Side-chain requirements of a minibinder for the AbiEi antitoxin

The site considered here posed a problem of mixed chemistry. Its helices and loops placed aliphatic side chains among acidic, amide and basic groups, so a binder had to cover nonpolar surface while leaving the surrounding polar groups with partners or access to water. The target was the AbiEi antitoxin of a type IV toxin-antitoxin system from Burkholderiales, and the binder was a helical protein of 72 residues.

Target sequence: MAKSQKSTLLVILEAVQDLHAQEQVVTRETLAELTGLKLTTIDDRLGVLVDEGDIARVQRGVFVPVVRHAPARPMSKTVMPDGTVKIEIGDEVLTLTPREDRALANLMAGAAAQAVAIETGRNTAILAAELGEEVKRLRRQVIALEVRIDPNQGQLFSTPCTARAPAANGAQFERAV

Starting binder sequence: GRKLSKKEKREFLMYLFRQYRKEYRKYLKEMRKEYKDGNYGLEALFDYLYEKYPEDAERFLREFRRYRRRRQ

Predicted starting complex, target first:
Amino acid sequence: MAKSQKSTLLVILEAVQDLHAQEQVVTRETLAELTGLKLTTIDDRLGVLVDEGDIARVQRGVFVPVVRHAPARPMSKTVMPDGTVKIEIGDEVLTLTPREDRALANLMAGAAAQAVAIETGRNTAILAAELGEEVKRLRRQVIALEVRIDPNQGQLFSTPCTARAPAANGAQFERAV
Amino acid sequence: GRKLSKKEKREFLMYLFRQYRKEYRKYLKEMRKEYKDGNYGLEALFDYLYEKYPEDAERFLREFRRYRRRRQ
Repeated sequence: MAKSQKSTLLVILEAVQDLHAQEQVVTRETLAELTGLKLTTIDDRLGVLVDEGDIARVQRGVFVPVVRHAPARPMSKTVMPDGTVKIEIGDEVLTLTPREDRALANLMAGAAAQAVAIETGRNTAILAAELGEEVKRLRRQVIALEVRIDPNQGQLFSTPCTARAPAANGAQFERAV
Repeated sequence: GRKLSKKEKREFLMYLFRQYRKEYRKYLKEMRKEYKDGNYGLEALFDYLYEKYPEDAERFLREFRRYRRRRQ
């Protein structure tokens, strides 16, 4: 019987994806048990996969696959005088009837709204985390200065937070377990 | 063997890895010894199992299919 051969890099990447999909912890040891490859090979390839962004190290010795999407292709929509709609994505062209265009728009309406919400929430969560760290640093500096001026003083003033966006803290922090 | 997609073969092998760890390791070690140079990917173990242990493979596949139906 003919047997397919794959590079060790690809084998290990697929093993990471398979273990993760089956809710198994991805470590050098579980990869070795699954693939039968030597630990030194696995360590080397894991380093390459992390550097290329195909997987991420989430804790010491624990990895997860990274979902990457291709860059968005240029898109355009043209409505012809007769009502026919052409949608171009890169080199591909879809020609839709007016009815199909309305149906497609309805299918996409929820996805478009969700995509905007996800991107906005991600950007807000990143900014909130950065601001939180900066507020924490400034608060330590204020407390240190207050102690130098009046060492008997407890906490007299709270740190100003007036420039903060609405409290959209990311309660959606993803667990790595 | 049976005709399964690559994805189905990998799912089946992950089932064996989880439920039959000792047998999985035995088959994997045997396959790699026989194929010497083998970086054959996970799907190769499926073909090996059906070549060398067809009755066991059929039994495991029946269990796997029952397992999948319960998870639907």

All structures were computed, and every statement about binding rested on prediction rather than measurement. Each design was derived from and compared with the parent sequence, the best one found up to that point. Changes always refer to the binder.

Y24N made the modelled interaction much weaker. In the parent sequence, Y24 on the second helix lay against target L34 and hydrogen-bonded to its backbone. Asparagine was probably too short to do both, although the variant could not be placed reliably on the target.

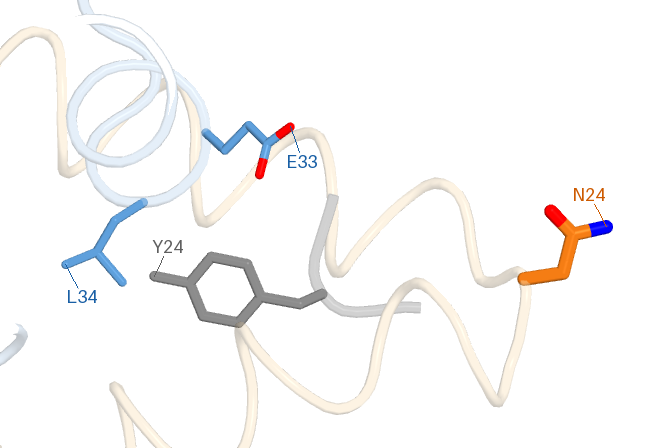
Y24N overlaid on the parent pose, with the old side chain in gray, the new one in orange and target E33 and L34 in blue. In every panel, a dashed line is a polar contact in that particular model; the description keeps to bonds found in a majority of the models.

G38A strengthened the modelled interaction and was carried forward. This loop glycine had no persistent target contact, and alanine only grazed target L37, while binder N39 lost its contact with target T8. The contacts did not explain the gain, though alanine may have helped by restricting the loop's flexibility.

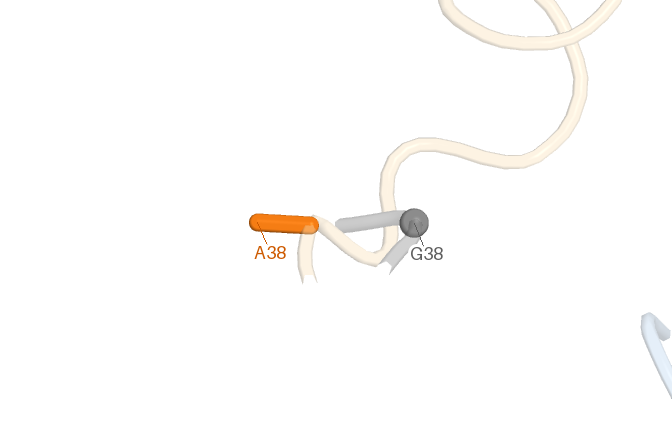
G38A, with the earlier binder overlaid on the new pose and no target residue near enough to draw.

With Y24F, the modelled interaction became weaker. The ring still rested on target L34, and binder N39 regained target T8, but removing the hydroxyl removed the hydrogen bond to the L34 backbone. The loss was milder than with asparagine, suggesting that ring and hydroxyl both contributed.

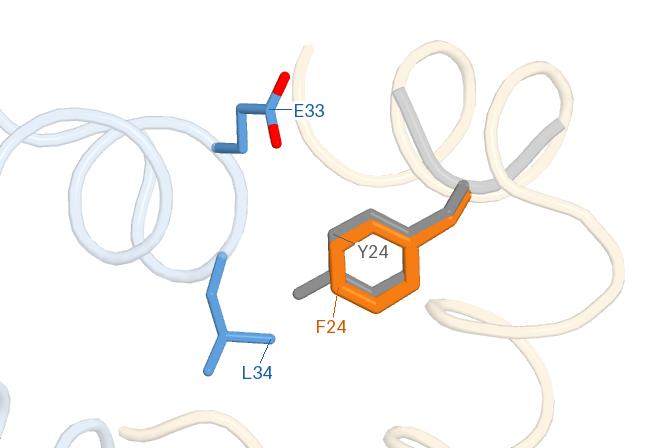
Y24F beside target E33 and L34.

The design R10Q+F17L gave a much weaker modelled interaction. On the parent's first helix, R10 formed salt bridges with target E14 and D18, and F17 covered target L19, E33 and L34. The variant had no dependable pose, and the loss of the charge could not be separated from that of the ring.

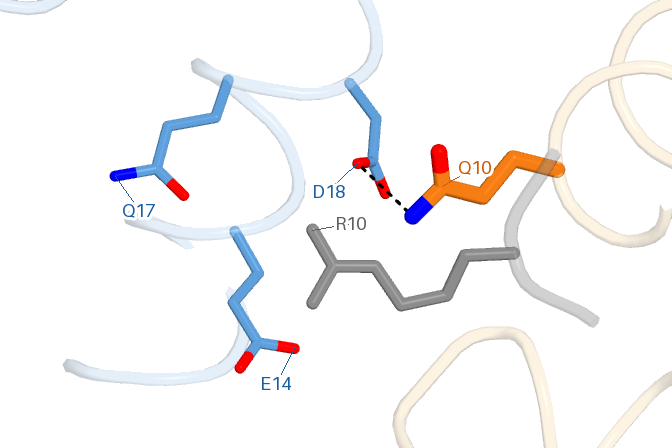
R10Q near target E14, Q17 and D18.

E43Y greatly weakened the modelled interaction. E43, on the binder's third helix, had paired with target K6 despite lying near the like-charged target E14. Tyrosine left the binding geometry uncertain, suggesting that the salt bridge was worth more than any relief of repulsion.

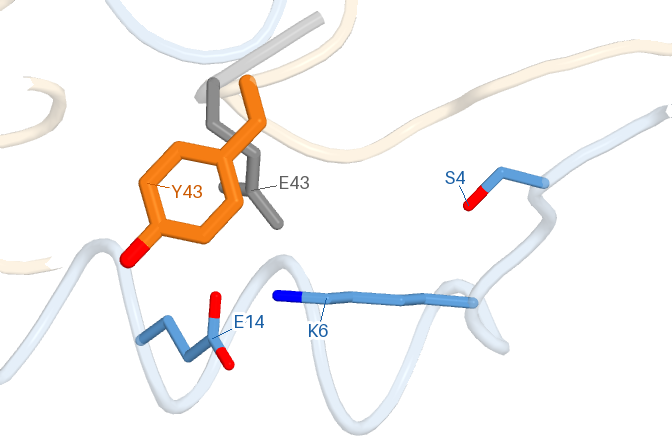
E43Y with target S4, K6 and E14.

L28I+R32T also left the modelled interaction much weaker. Binder L28 had rested on target T35 and G36, and binder R32 had hydrogen-bonded to the G36 backbone. The β-branched replacements may have fitted poorly or destabilized the second helix, but no reliable pose emerged and neither change was tested alone.

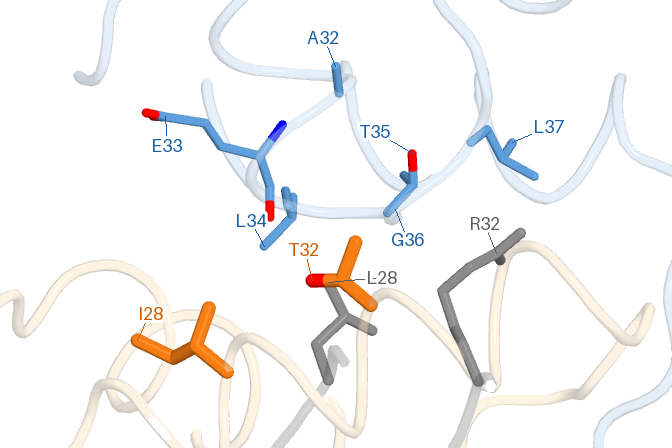
L28I+R32T overlaid on the parent pose, beside target residues A32 to L37.

After Y24L+Y40F, the modelled interaction was far weaker. Binder Y40 had contacted target S4, and the variant's placement was unresolved. Leucine could not reproduce the hydrogen bond from binder Y24 to target L34, which fitted the earlier results at that position, though Y40F might also have contributed.

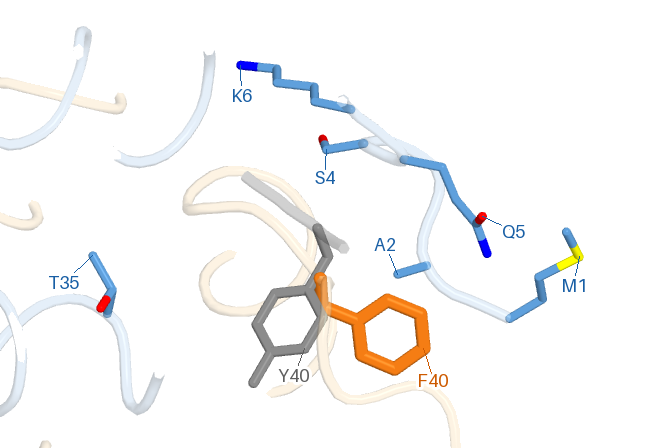
Y40F overlaid on the parent pose, near target residues including S4, Q5, K6 and T35.

N39D+E43D weakened the modelled interaction sharply. Binder N39 had shared a backbone hydrogen bond with target K6, whereas D39 lay against target S7. The shorter D43 kept the salt bridge to K6, so that pairing alone was evidently not enough to preserve the interface.

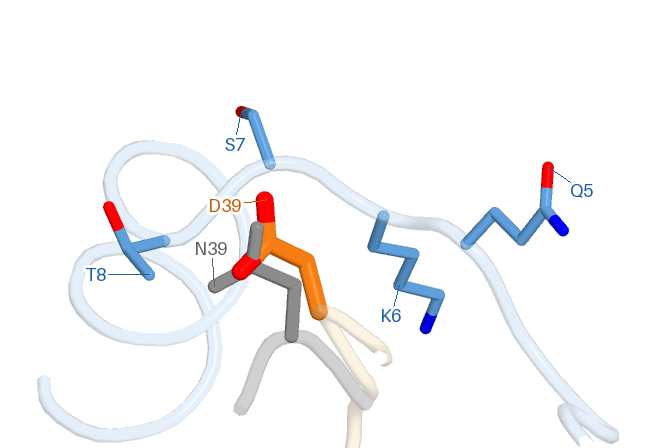
N39D alongside target Q5, K6, S7 and T8.

E43I produced a much weaker modelled interaction. No trustworthy pose was obtained, but isoleucine could not have paired with target K6. As with tyrosine, an uncharged side chain appeared ill suited to this charged part of the site.

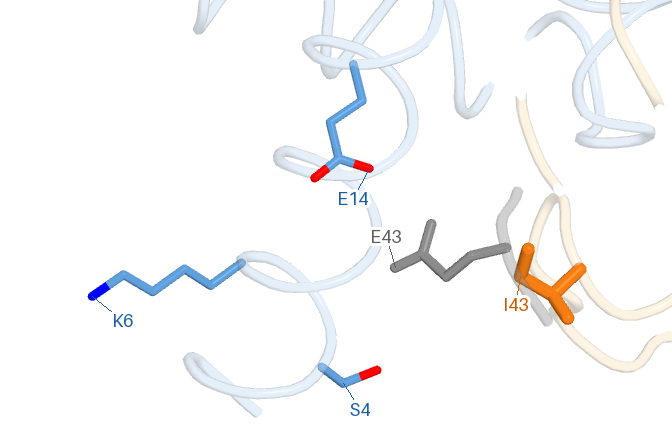
E43I near target S4, K6 and E14.

Y40E made the modelled interaction far weaker. The loop tyrosine had lain against target S4, and the glutamate variant could not be positioned with confidence. Either the lost aromatic surface or the added negative charge could have been responsible.

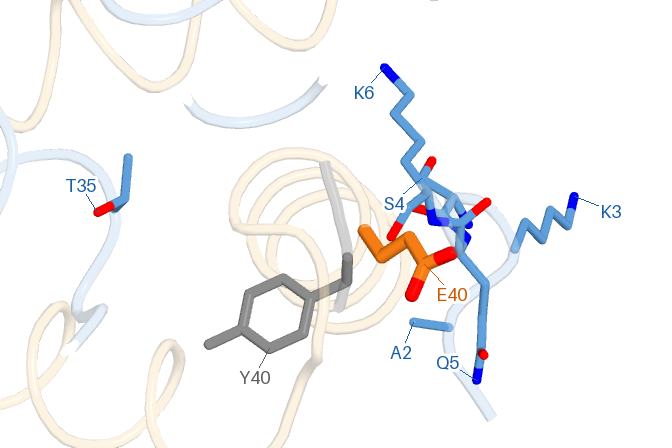
Y40E overlaid on the parent pose, with target residues A2 to K6 and T35.

R10Q on its own greatly weakened the modelled interaction. Glutamine could offer hydrogen bonds but could not replace the salt bridges to target E14 and D18, and the pose became uncertain. This change was thus sufficient for a large loss, leaving the cost of the earlier F17L unknown.

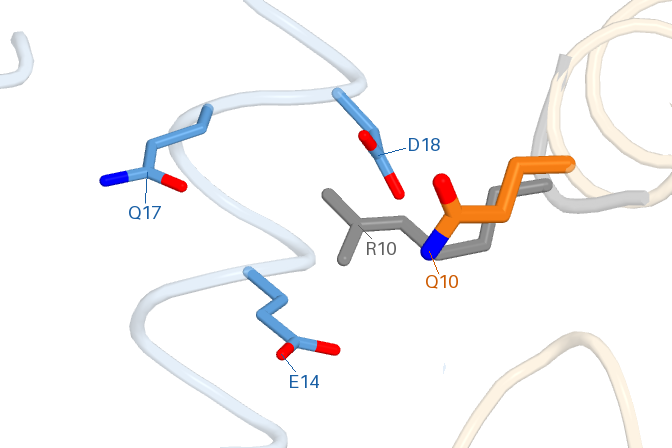
R10Q beside target E14, Q17 and D18.

With R10N+R32I, the modelled interaction again became much weaker. The changes removed both the charge facing target E14 and D18 and the arginine that had reached target G36, and no reliable pose remained. Given the result for R10Q, a neutral amide at position 10 was a plausible cause, but the share due to R32I was unresolved.

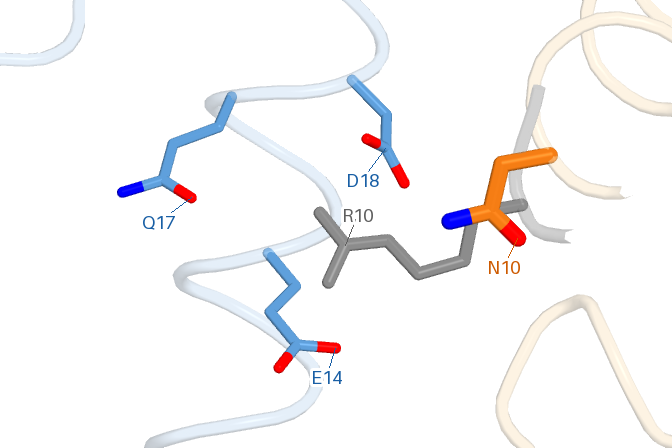
R10N with target E14, Q17 and D18.

N39D+G41S led to a far weaker modelled interaction. Binder N39 and G41 had formed backbone hydrogen bonds with target K6 and S4, respectively, but D39 only brushed target Q5 and K6, and S41 made no lasting contact. Elsewhere, binder R10 and L42 stopped packing against target E14 and L34, respectively, and binder E43 lost its salt bridge. An altered loop conformation may therefore have disturbed the wider interface.

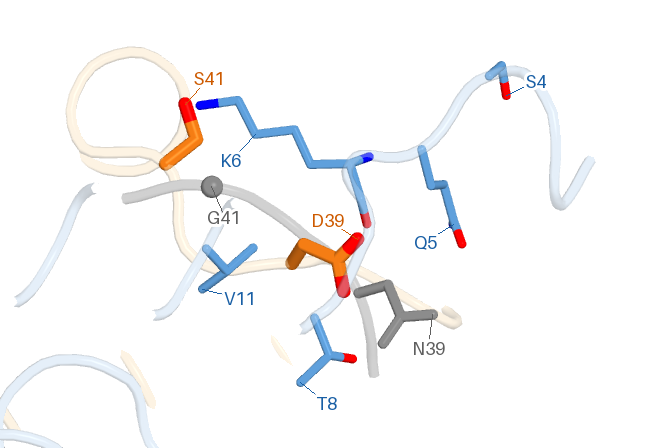
N39D+G41S near target S4, Q5, K6, T8 and V11.

M14V+N39P made the modelled interaction stronger, and both changes joined G38A in the parent sequence. Valine kept methionine's contacts with target D18, L19, Q22 and L34. Proline, which lacks a backbone NH, gave up the hydrogen bond to target K6 and lay against target M1.

The pose also shifted. Binder E11 gained a backbone hydrogen bond to target Q22, binder F17 reached target T30, and binder Y40 met target L37, while binder L28 and R32 left target T35 and G36, respectively. A more compact side chain and a stiffer loop may have favored this arrangement, but neither change could be credited separately.

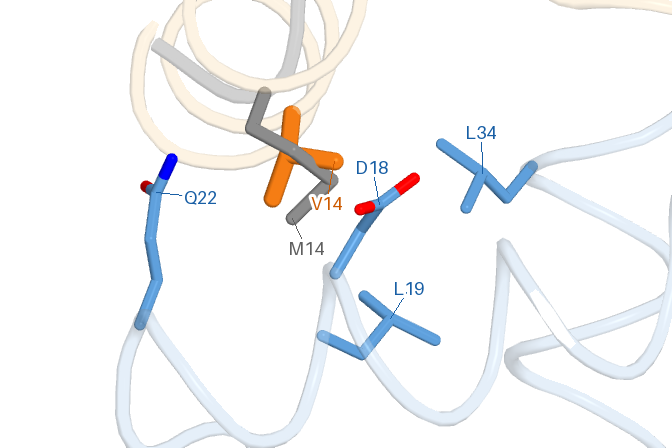
M14V among target D18, L19, Q22 and L34.

Y48F left the modelled interaction essentially unchanged and was not retained. Neither residue at this third-helix position touched the target consistently, so the hydroxyl seemed dispensable. Binder F17 lost its contact with target T30 at no evident cost.

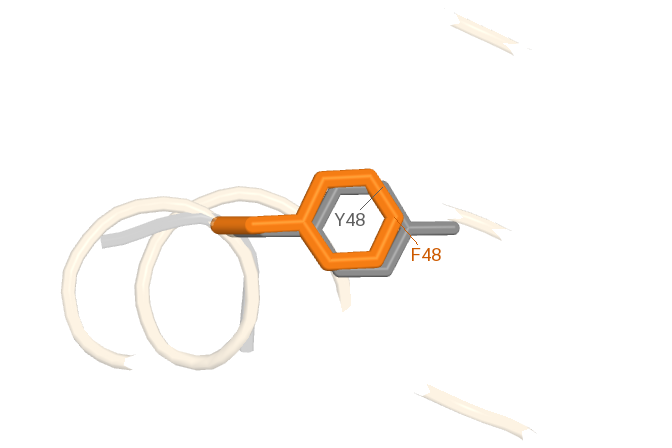
Y48F, with no target residue close enough to be shown.

V14R+E30K caused a large weakening of the modelled interaction. Binder E30 had made no regular target contact, whereas V14 sat on the patch containing target L19 and L34. Crowding a long, charged arginine into that patch was the likelier cause, although the paired changes and an uncertain pose prevented a firm assignment.

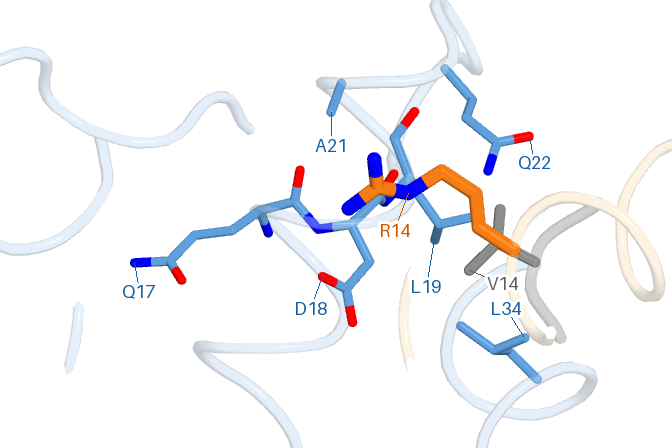
V14R overlaid on the parent pose, near target residues including D18, L19, Q22 and L34.

For K29R+E43D, the modelled interaction was much weaker. Binder position 29 had no stable target contact before or after, but D43 lost the salt bridge to target K6. The hydrogen bond from binder R18 to target Q22 also disappeared, as did the contact of binder F17 with target T30.

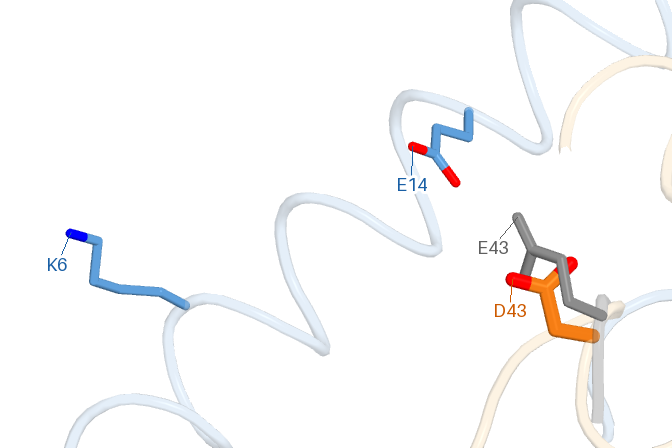
E43D with target K6 and E14.

E43D alone made the modelled interaction far weaker, so the preceding loss had not required K29R. Aspartate again failed to engage target K6, and binder F17 again left target T30. Glutamate's extra methylene probably allowed a better pairing geometry, since even the earlier design in which D43 reached K6 had fared poorly, albeit alongside N39D.

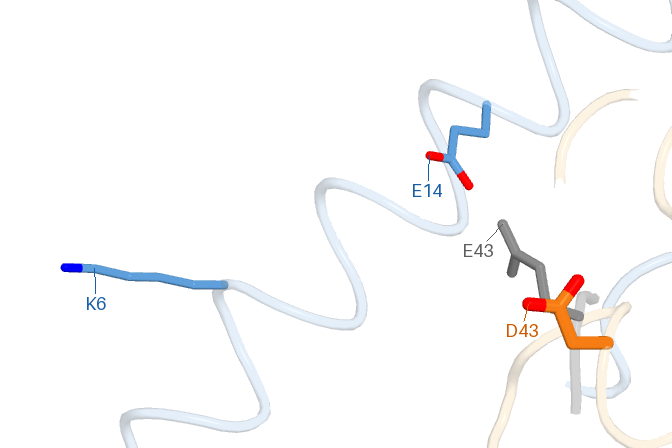
E43D beside target K6 and E14.

The best design overall was M14V+G38A+N39P, which had a confidently predicted interface and a much stronger modelled interaction than the starting binder.

Final binder sequence: GRKLSKKEKREFLVYLFRQYRKEYRKYLKEMRKEYKDAPYGLEALFDYLYEKYPEDAERFLREFRRYRRRRQ

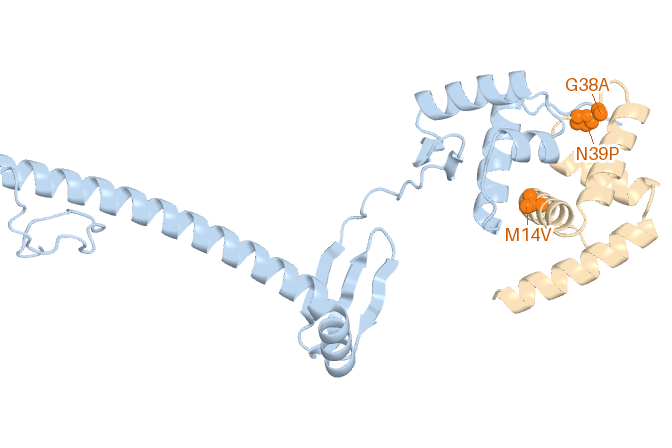
The final complex, with the target in pale blue, the binder in pale orange and side chains differing from the start as orange spheres.

Taken together, the predictions favored a binder that covered target L19 and L34 with nonpolar side chains and matched the charges around them. Binder V14, F17, Y24 and L42 supplied the cover, with tyrosine preferred at position 24, apparently for both its ring and its hydroxyl. The clearest charge preferences were arginine at position 10, facing target E14 and D18, and glutamate at position 43, facing target K6. Binder R18 bonded to target Q22, and binder R21 and R25 paired with target E33, though these positions were never varied.

In the binder's loop, the predictions favored alanine at 38 and a retained tyrosine at 40, which finally rested on target T8, V11 and L37, while proline at 39 was favored in combination with valine at 14. They argued against neutralizing position 10, removing the ring or hydroxyl at 24, placing glutamate at 40, and shortening or neutralizing the acid at 43. On the less certain evidence of paired changes, they also disfavored arginine at 14, β-branched residues at 28 and 32, aspartate at 39 and serine at 41.